# Antibody variants against the S4 domain protein YaaA

The target is YaaA, a small S4 domain protein from bacteria of the Terrabacteria group. Its site spans helix, strand and loop residues, and the binder is an antibody Fv. All structures and binding outcomes here are computed predictions, not measurements.

Target sequence: MKEVRISTEYITLGQFLKLAYIVDTGGQAKAFLADRSVYVNGEPENKRGKKLYKNDIIAVEGCGKFKITGN

Starting design: VH: QVQLVQSGAEVKKPGSSVKVSCKASGYTFTSRTISWVRQAPGQGLEYLGIIYTKSQRANYNEKFKGRVTITADKSTSTAYMELSSLRSEDTAVYYCAREPLDNANEEDFQLVWGQGTMVTVSS VL: DVVMTQSPLSLPVTLGQPASISCRSSQSVERGGIHYYLYWFQQRPGQSPRRLIYEGSERDSGVPDRFSGSGSGTDFTLKISRVEAEDVGVYYCMQSKHFPRTFGQGTKLEIK

Backbone model:
Amino acid sequence: MKEVRISTEYITLGQFLKLAYIVDTGGQAKAFLADRSVYVNGEPENKRGKKLYKNDIIAVEGCGKFKITGN
Amino acid sequence: QVQLVQSGAEVKKPGSSVKVSCKASGYTFTSRTISWVRQAPGQGLEYLGIIYTKSQRANYNEKFKGRVTITADKSTSTAYMELSSLRSEDTAVYYCAREPLDNANEEDFQLVWGQGTMVTVSS
Amino acid sequence: DVVMTQSPLSLPVTLGQPASISCRSSQSVERGGIHYYLYWFQQRPGQSPRRLIYEGSERDSGVPDRFSGSGSGTDFTLKISRVEAEDVGVYYCMQSKHFPRTFGQGTKLEIK
């Protein structure tokens, strides 16, 4: 399981997709979420603005699972 | 259990079209993309394209230059691949495959292939 | 298109011995040191392909731990630590970073 470290209280799902190198831009994040399935803690998610916190688990179609980590 | 069941073998003449179906069962059809791959006799694998079942958008390998059309019917949980202007070089086994998705449940993380559909193009 | 080059194309192996298959891509299939858009497939005689490895090194569910993947950038390797009779078949690498997805030519593994 890959880790994405954040120094803030949260990041958005759109920011996560960029930080995890799944997409390069916010526009690509929107297109990705329209096409591909993403789950946050086992629940489907479609919105770039979804807030992700320390210990959240994100499953991304074609990319596996990620854990949000912090300080 | 997840299954992809494809339509039966076809024999076609050059210049005609073929449409292969891929019926999905055992999961939520729109939760996974479906890709199409072919394999000519004694040859390697060749990618045709993908259908994003969620958005209904398709992307195609440019090698086929508009001869391939990939669609999906949500109401029947069935994906389709149509190849037009058939040539003898299109003789192959055609496969559909469901892309995996890892969610918090390990059981959904499997790539599933259809059984293959032999398409023979001969005059 | 990204060209995937496998080596060797034919791989006779003695039962119980290791096997190694190389895959080189004409462009990087890695992003950020995190994503490896590189997959390994096994096709047993007369069967549909089966995915073994995703993300360059991650085993799919139900794949024995004698299979391992490694590599980065443009150079990737599939290893079988101890070849068994059921491992006979053709092995393909595939990349999905660059559209269209492309496969290597295949490596035929057989018991000598």

Numbering is sequential along each chain, with no antibody scheme applied. At the start, the heavy chain faces target D35, R36, S37, Y39 and E61, while the light chain meets target K2 and the stretch from A20 to D24. Each candidate is made from the current lead and ranked against it.

## Heavy-chain Y to I at position 52

This candidate ranks far lower and is dropped. The CDR-H2 tyrosine rests against target D35 and R36, and with isoleucine the complex cannot be placed reliably. A shorter, branched side chain probably cannot replace the ring's flat face.

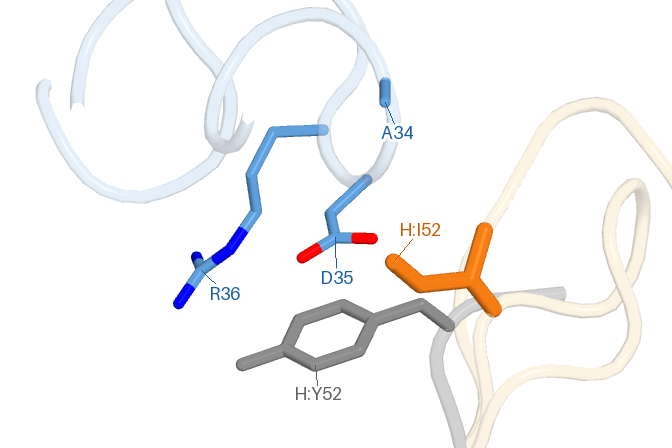
Heavy-chain Y to I at position 52 on the earlier pose, with the old side chain gray, the new one orange and target A34, D35 and R36 blue. The close-ups each come from a single predicted structure, whose polar contacts are dashed; the text follows the consensus of the predictions, so the two can differ.

## Heavy-chain L to I at position 101 and N to L at position 103

The pair ranks higher and becomes the current lead. In CDR-H3, L101 contacts only target E61, whereas I101 also reaches target S37, Y39, A59 and V60. Heavy-chain 103 lies against target Y39 before and after. Broader nonpolar packing may explain the gain, though neither mutation is tested alone.

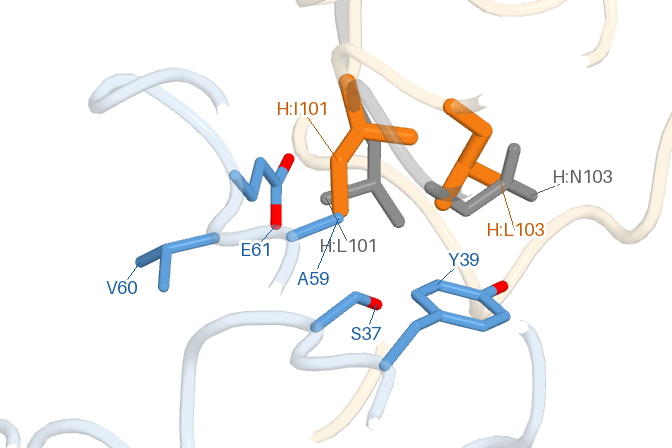
Heavy-chain L to I at position 101 and N to L at position 103, near target Y39, A59 and E61.

## Heavy-chain Y to H at position 52 and light-chain Y to M at position 37

These mutations rank far lower and are set aside. No dependable binding geometry emerges. Light-chain Y37, in CDR-L1, only grazes target Y21, so suspicion falls on replacing heavy-chain Y52, although the effects are not separated.

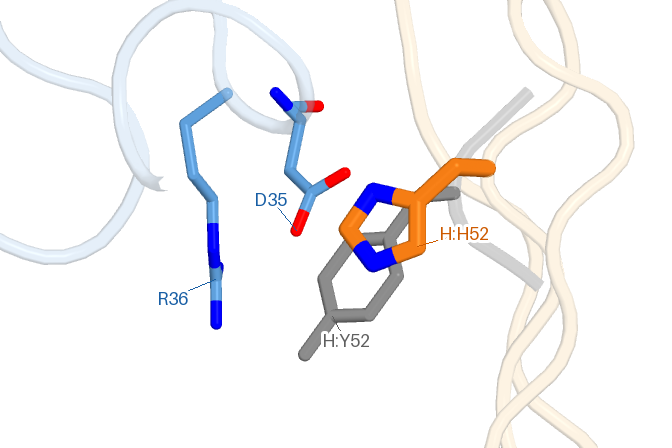
Heavy-chain Y to H at position 52, overlaid on the earlier pose beside target D35 and R36.

## Heavy-chain T to S at position 33

Serine ranks higher and is carried forward. This CDR-H1 position keeps its backbone and side-chain hydrogen bonds to target E61, and heavy-chain E99 now touches that glutamate too. Shedding a methyl group while retaining the hydroxyl may allow a closer fit.

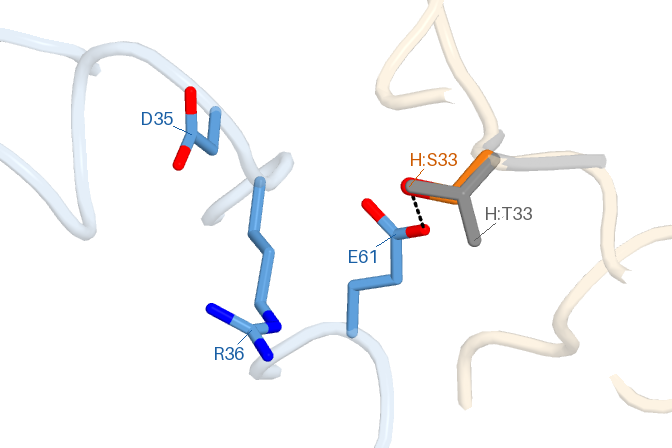
Heavy-chain T to S at position 33, with target D35, R36 and E61.

## Heavy-chain D to L at position 102 and L to S at position 103

The candidate ranks lower, so the current lead stands. Heavy-chain L102 still touches target K65 but loses aspartate's salt bridge to it and the contact with target G64. Heavy-chain S103 lets go of target Y39, and heavy-chain S55 loses packing against target D35. Either mutation could be responsible.

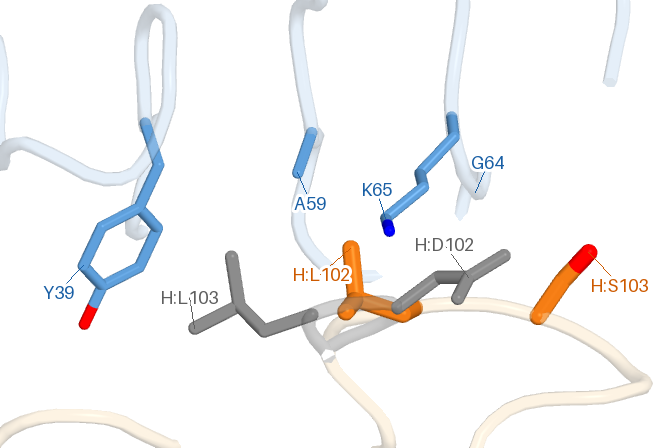
Heavy-chain D to L at position 102 and L to S at position 103, near target Y39, G64 and K65.

## Heavy-chain S to R at position 33 and light-chain Y to W at position 37

This combination ranks far lower and is discarded. Its placement is too uncertain to assign contacts. Arginine plausibly crowds the spot where serine bonds to target E61, despite its complementary charge, but the bulkier tryptophan near target Y21 may also interfere.

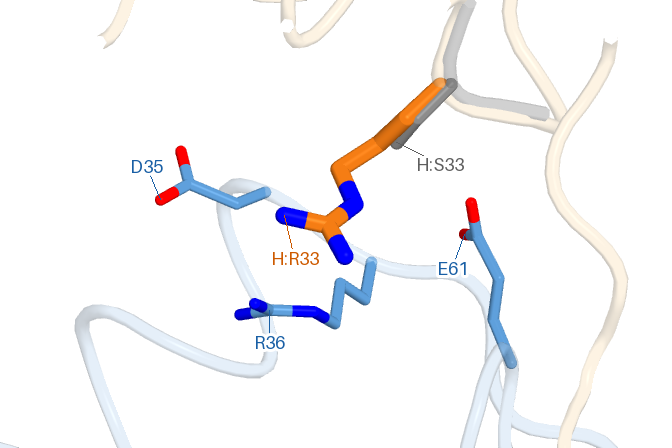
Heavy-chain S to R at position 33, overlaid on the earlier pose near target D35, R36 and E61.

## Heavy-chain R to K at position 32 and light-chain R to V at position 31

Together these rank far lower, and neither is kept. Heavy-chain 32, in CDR-H1, merely brushes target S37 and E61 either way. In CDR-L1, valine still touches target Y21 but loses arginine's salt bridge to target D24 and hydrogen bonds to the target backbone at Y21 and I22. Those polar losses seem the likeliest cause, though heavy-chain I101 also leaves target A59.

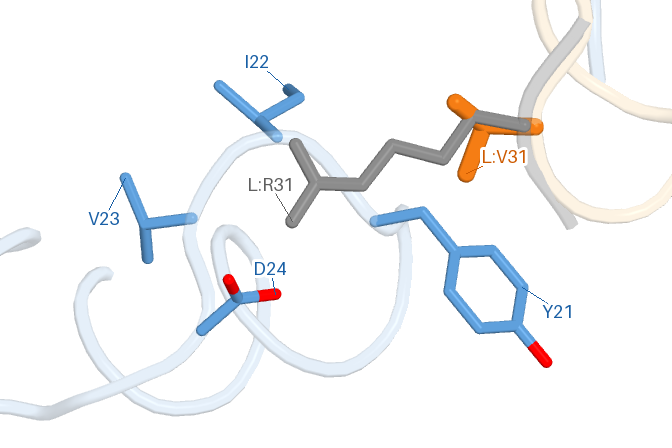
Light-chain R to V at position 31, beside target Y21 through D24.

## Heavy-chain Y to V at position 52

Valine ranks far lower and is rejected. In the current lead, the tyrosine lies against target D35 and R36 and also hydrogen-bonds to the latter. Like isoleucine, valine yields no trustworthy pose, suggesting that hydrophobicity alone is insufficient here.

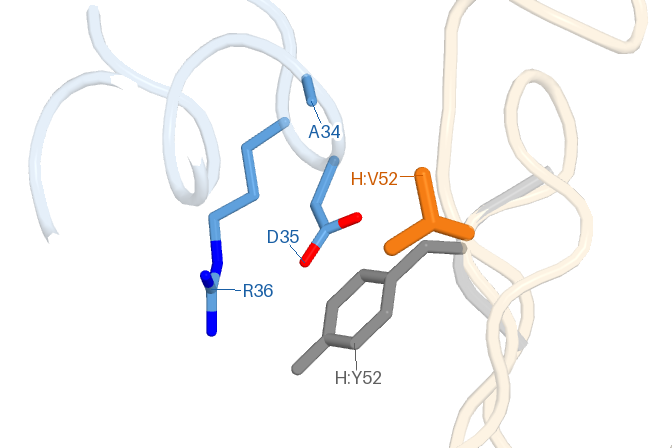
Heavy-chain Y to V at position 52, overlaid on the earlier pose beside target A34, D35 and R36.

## Light-chain H to N at position 35

Asparagine ranks higher and joins the current lead. This CDR-L1 mutation trades packing against target K2, Y21 and F66 for hydrogen bonds to K2 and the Y21 backbone, keeping the bond to the target A20 backbone. A compact amide may suit these polar groups. Elsewhere, light-chain Y37 gains contact with target C63, while heavy-chain S55 and D102 lose packing against target D35 and G64, respectively.

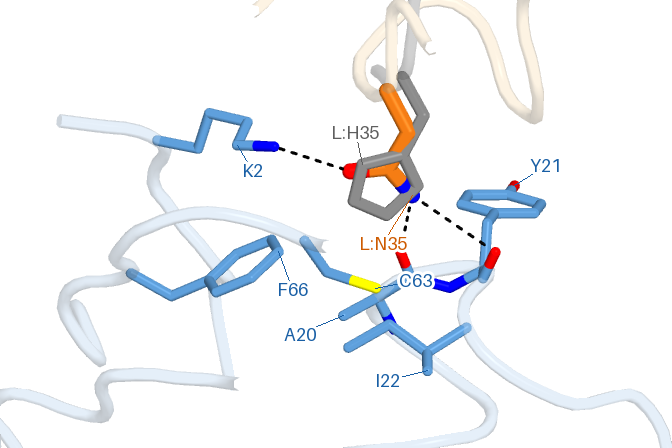
Light-chain H to N at position 35, with target K2, A20, Y21 and F66.

## Heavy-chain F to R at position 109 and light-chain Y to T at position 36

This candidate ranks higher, and both mutations are retained. Neither position, in CDR-H3 and CDR-L1 respectively, touches the target consistently before or after, so the contacts do not explain the gain.

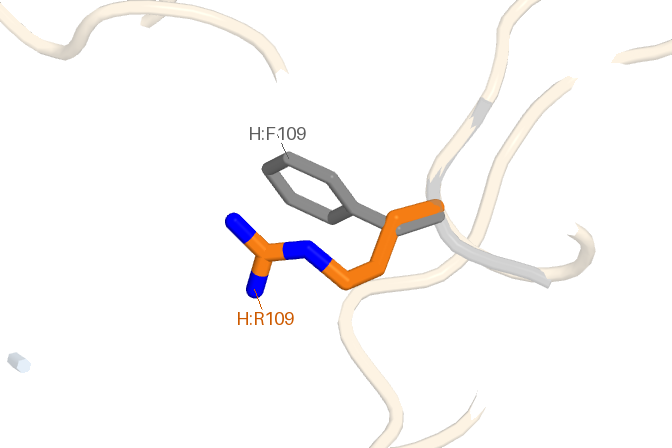
Heavy-chain F to R at position 109, with no target residue near enough to draw.

## Heavy-chain R to G at position 57 and I to D at position 101

The result ranks far lower and goes no further. No reliable complex is predicted. Glycine removes the CDR-H2 salt bridge to target D35, while aspartate would put a negative charge beside target A59, V60 and E61. That mismatch is a plausible cause, but it is not isolated.

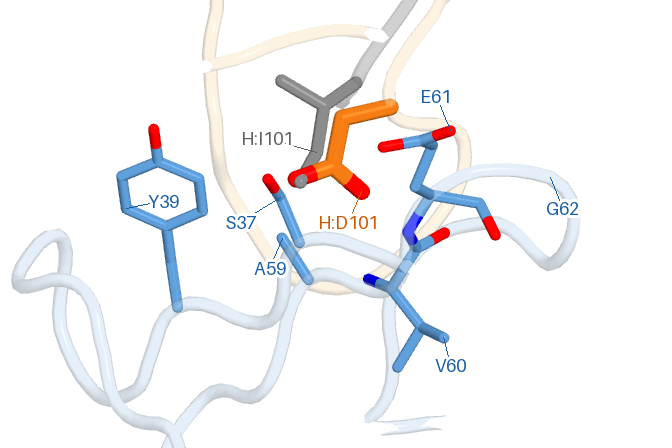
Heavy-chain I to D at position 101, overlaid on the earlier pose near target Y39, A59, V60 and E61.

## Heavy-chain D to Y at position 102 and light-chain R to K at position 31

The pair ranks about the same, leaving the current lead in place. Tyrosine lies against target G64 and K65 without a salt bridge, and heavy-chain I101 loses target A59 and V60. Lysine gives up the backbone hydrogen bonds but preserves contact with target Y21 and the salt bridge to target D24. Compared with valine, this suggests that positive charge matters most at light-chain 31.

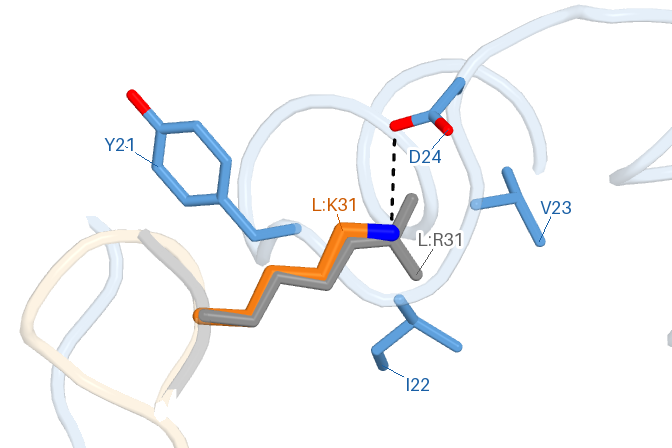
Light-chain R to K at position 31, beside target Y21 through D24.

## Light-chain N to H at position 35

Restoring histidine leaves the rank essentially unchanged, so asparagine stays. The ring regains packing against target K2, Y21 and F66 and keeps the hydrogen bonds to K2 and A20, losing the one to Y21. The backbone of light-chain I34 also bonds to target K2. Asparagine's earlier advantage may therefore depend on the surrounding sequence.

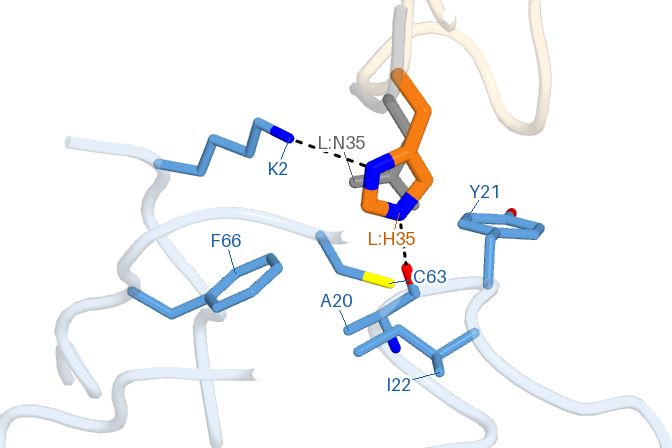
Light-chain N to H at position 35, with target K2, A20, Y21 and F66.

## Heavy-chain K to G at position 54 and L to W at position 103

This candidate ranks far lower and is dropped. Tryptophan extends beyond target Y39 to N41, G42, I57, A59 and K65, but heavy-chain D102 loses its salt bridge. In CDR-H2, glycine forfeits lysine's contact with target D35 and hydrogen bonds to the target backbone at L33 and R36. The wider packing either fails to compensate or is itself disruptive.

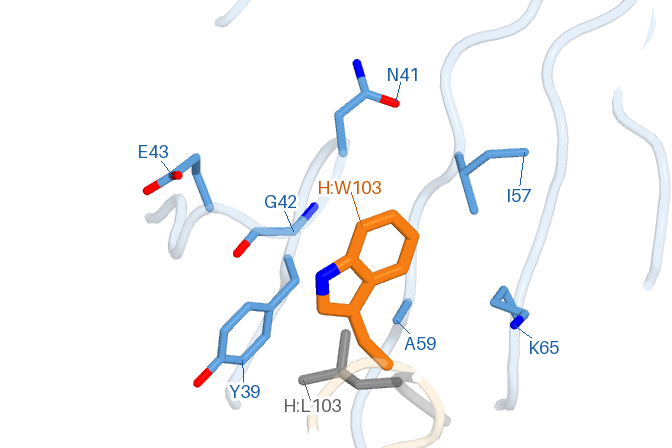
Heavy-chain L to W at position 103, among target Y39, N41, G42, I57, A59 and K65.

## Heavy-chain R to S at position 57

Serine ranks roughly level with the current lead, which keeps arginine. A hydrogen bond to target D35 replaces the salt bridge, suggesting that a neutral polar partner is enough.

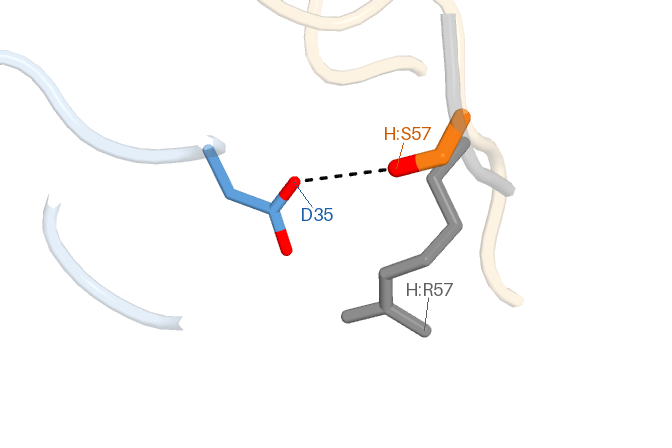
Heavy-chain R to S at position 57, next to target D35.

## Heavy-chain K to Y at position 54

The mutation ranks lower and is not adopted. Tyrosine only skims target A34, losing lysine's bonds to target L33 and R36, and heavy-chain I101 slips off target V60. A flexible amine probably reaches those backbone carbonyls more easily than a rigid phenol.

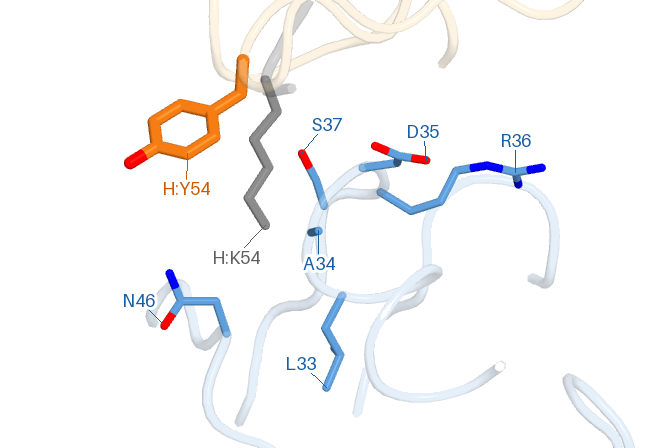
Heavy-chain K to Y at position 54, near target L33 through S37 and N46.

## Heavy-chain R to Y at position 57

With tyrosine the design ranks far lower, so arginine remains. The ring settles against target A34, and the salt bridge to target D35 disappears. Heavy-chain K54 also loses target D35, and heavy-chain I101 loses target A59 and V60. Since serine is tolerated, bulk or the missing polar contact is a likelier cause than lost charge.

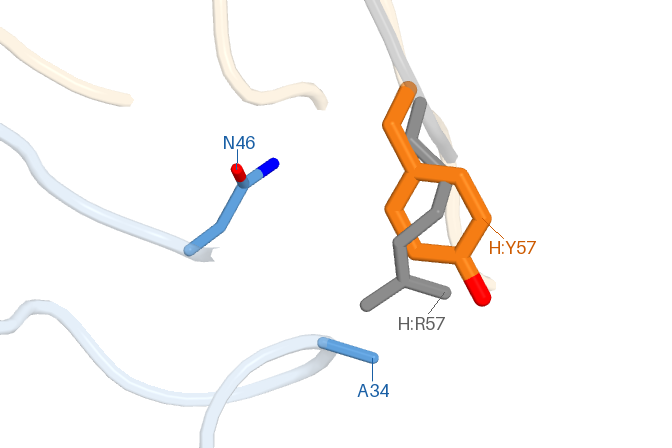
Heavy-chain R to Y at position 57 near target A34 and N46, with the old binder overlaid on the new pose.

## Heavy-chain S to G at position 33 and S to T at position 55

These mutations rank lower and are left out. Glycine retains only the backbone hydrogen bond to target E61. Threonine, in CDR-H2, keeps its bond to target D35 and adds packing there and at target A34. Heavy-chain I101 loses target S37 and V60, and light-chain N35 loses its bond to target Y21. Either the missing hydroxyl or the added methyl could shift the fit.

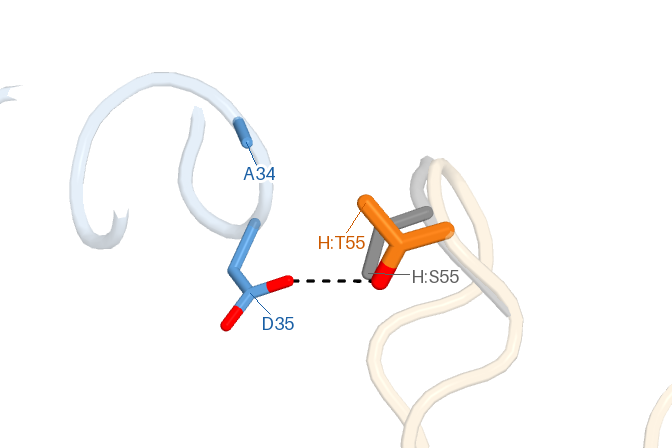
Heavy-chain S to T at position 55, beside target A34 and D35.

## The best design and what the target wants

The best design carries heavy-chain S33, I101, L103 and R109 with light-chain N35 and T36. It ranks far higher than the start, and its interface is predicted with confidence.

Final design: VH: QVQLVQSGAEVKKPGSSVKVSCKASGYTFTSRSISWVRQAPGQGLEYLGIIYTKSQRANYNEKFKGRVTITADKSTSTAYMELSSLRSEDTAVYYCAREPIDLANEEDRQLVWGQGTMVTVSS VL: DVVMTQSPLSLPVTLGQPASISCRSSQSVERGGINTYLYWFQQRPGQSPRRLIYEGSERDSGVPDRFSGSGSGTDFTLKISRVEAEDVGVYYCMQSKHFPRTFGQGTKLEIK

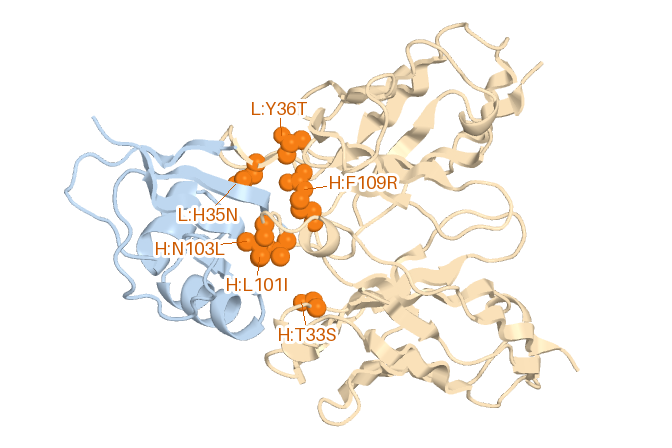
The final complex, with the target pale blue, the binder pale orange and side chains that differ from the start as orange spheres.

Around target D35 and R36, the predictions favor a heavy chain with tyrosine at 52, lysine at 54 and a polar partner for D35, arginine or serine, at 57. Near target E61 and Y39, they favor a small hydroxyl at heavy-chain 33 and the aliphatic pair I101 and L103. On the light chain, they favor a positive charge at 31 facing target D24, and asparagine or histidine at 35 to bond with the target backbone. Heavy-chain S31 and light-chain E55 also engage target S37 and K2, respectively, but are never varied.

The clearest things to avoid are branched aliphatic residues at heavy-chain 52 and tyrosine at heavy-chain 54 or 57. Paired mutations argue less firmly against heavy-chain H52, R33, G54 and D101, and light-chain V31. In these predictions, extra packing does not ensure a higher rank when polar contacts are lost alongside it.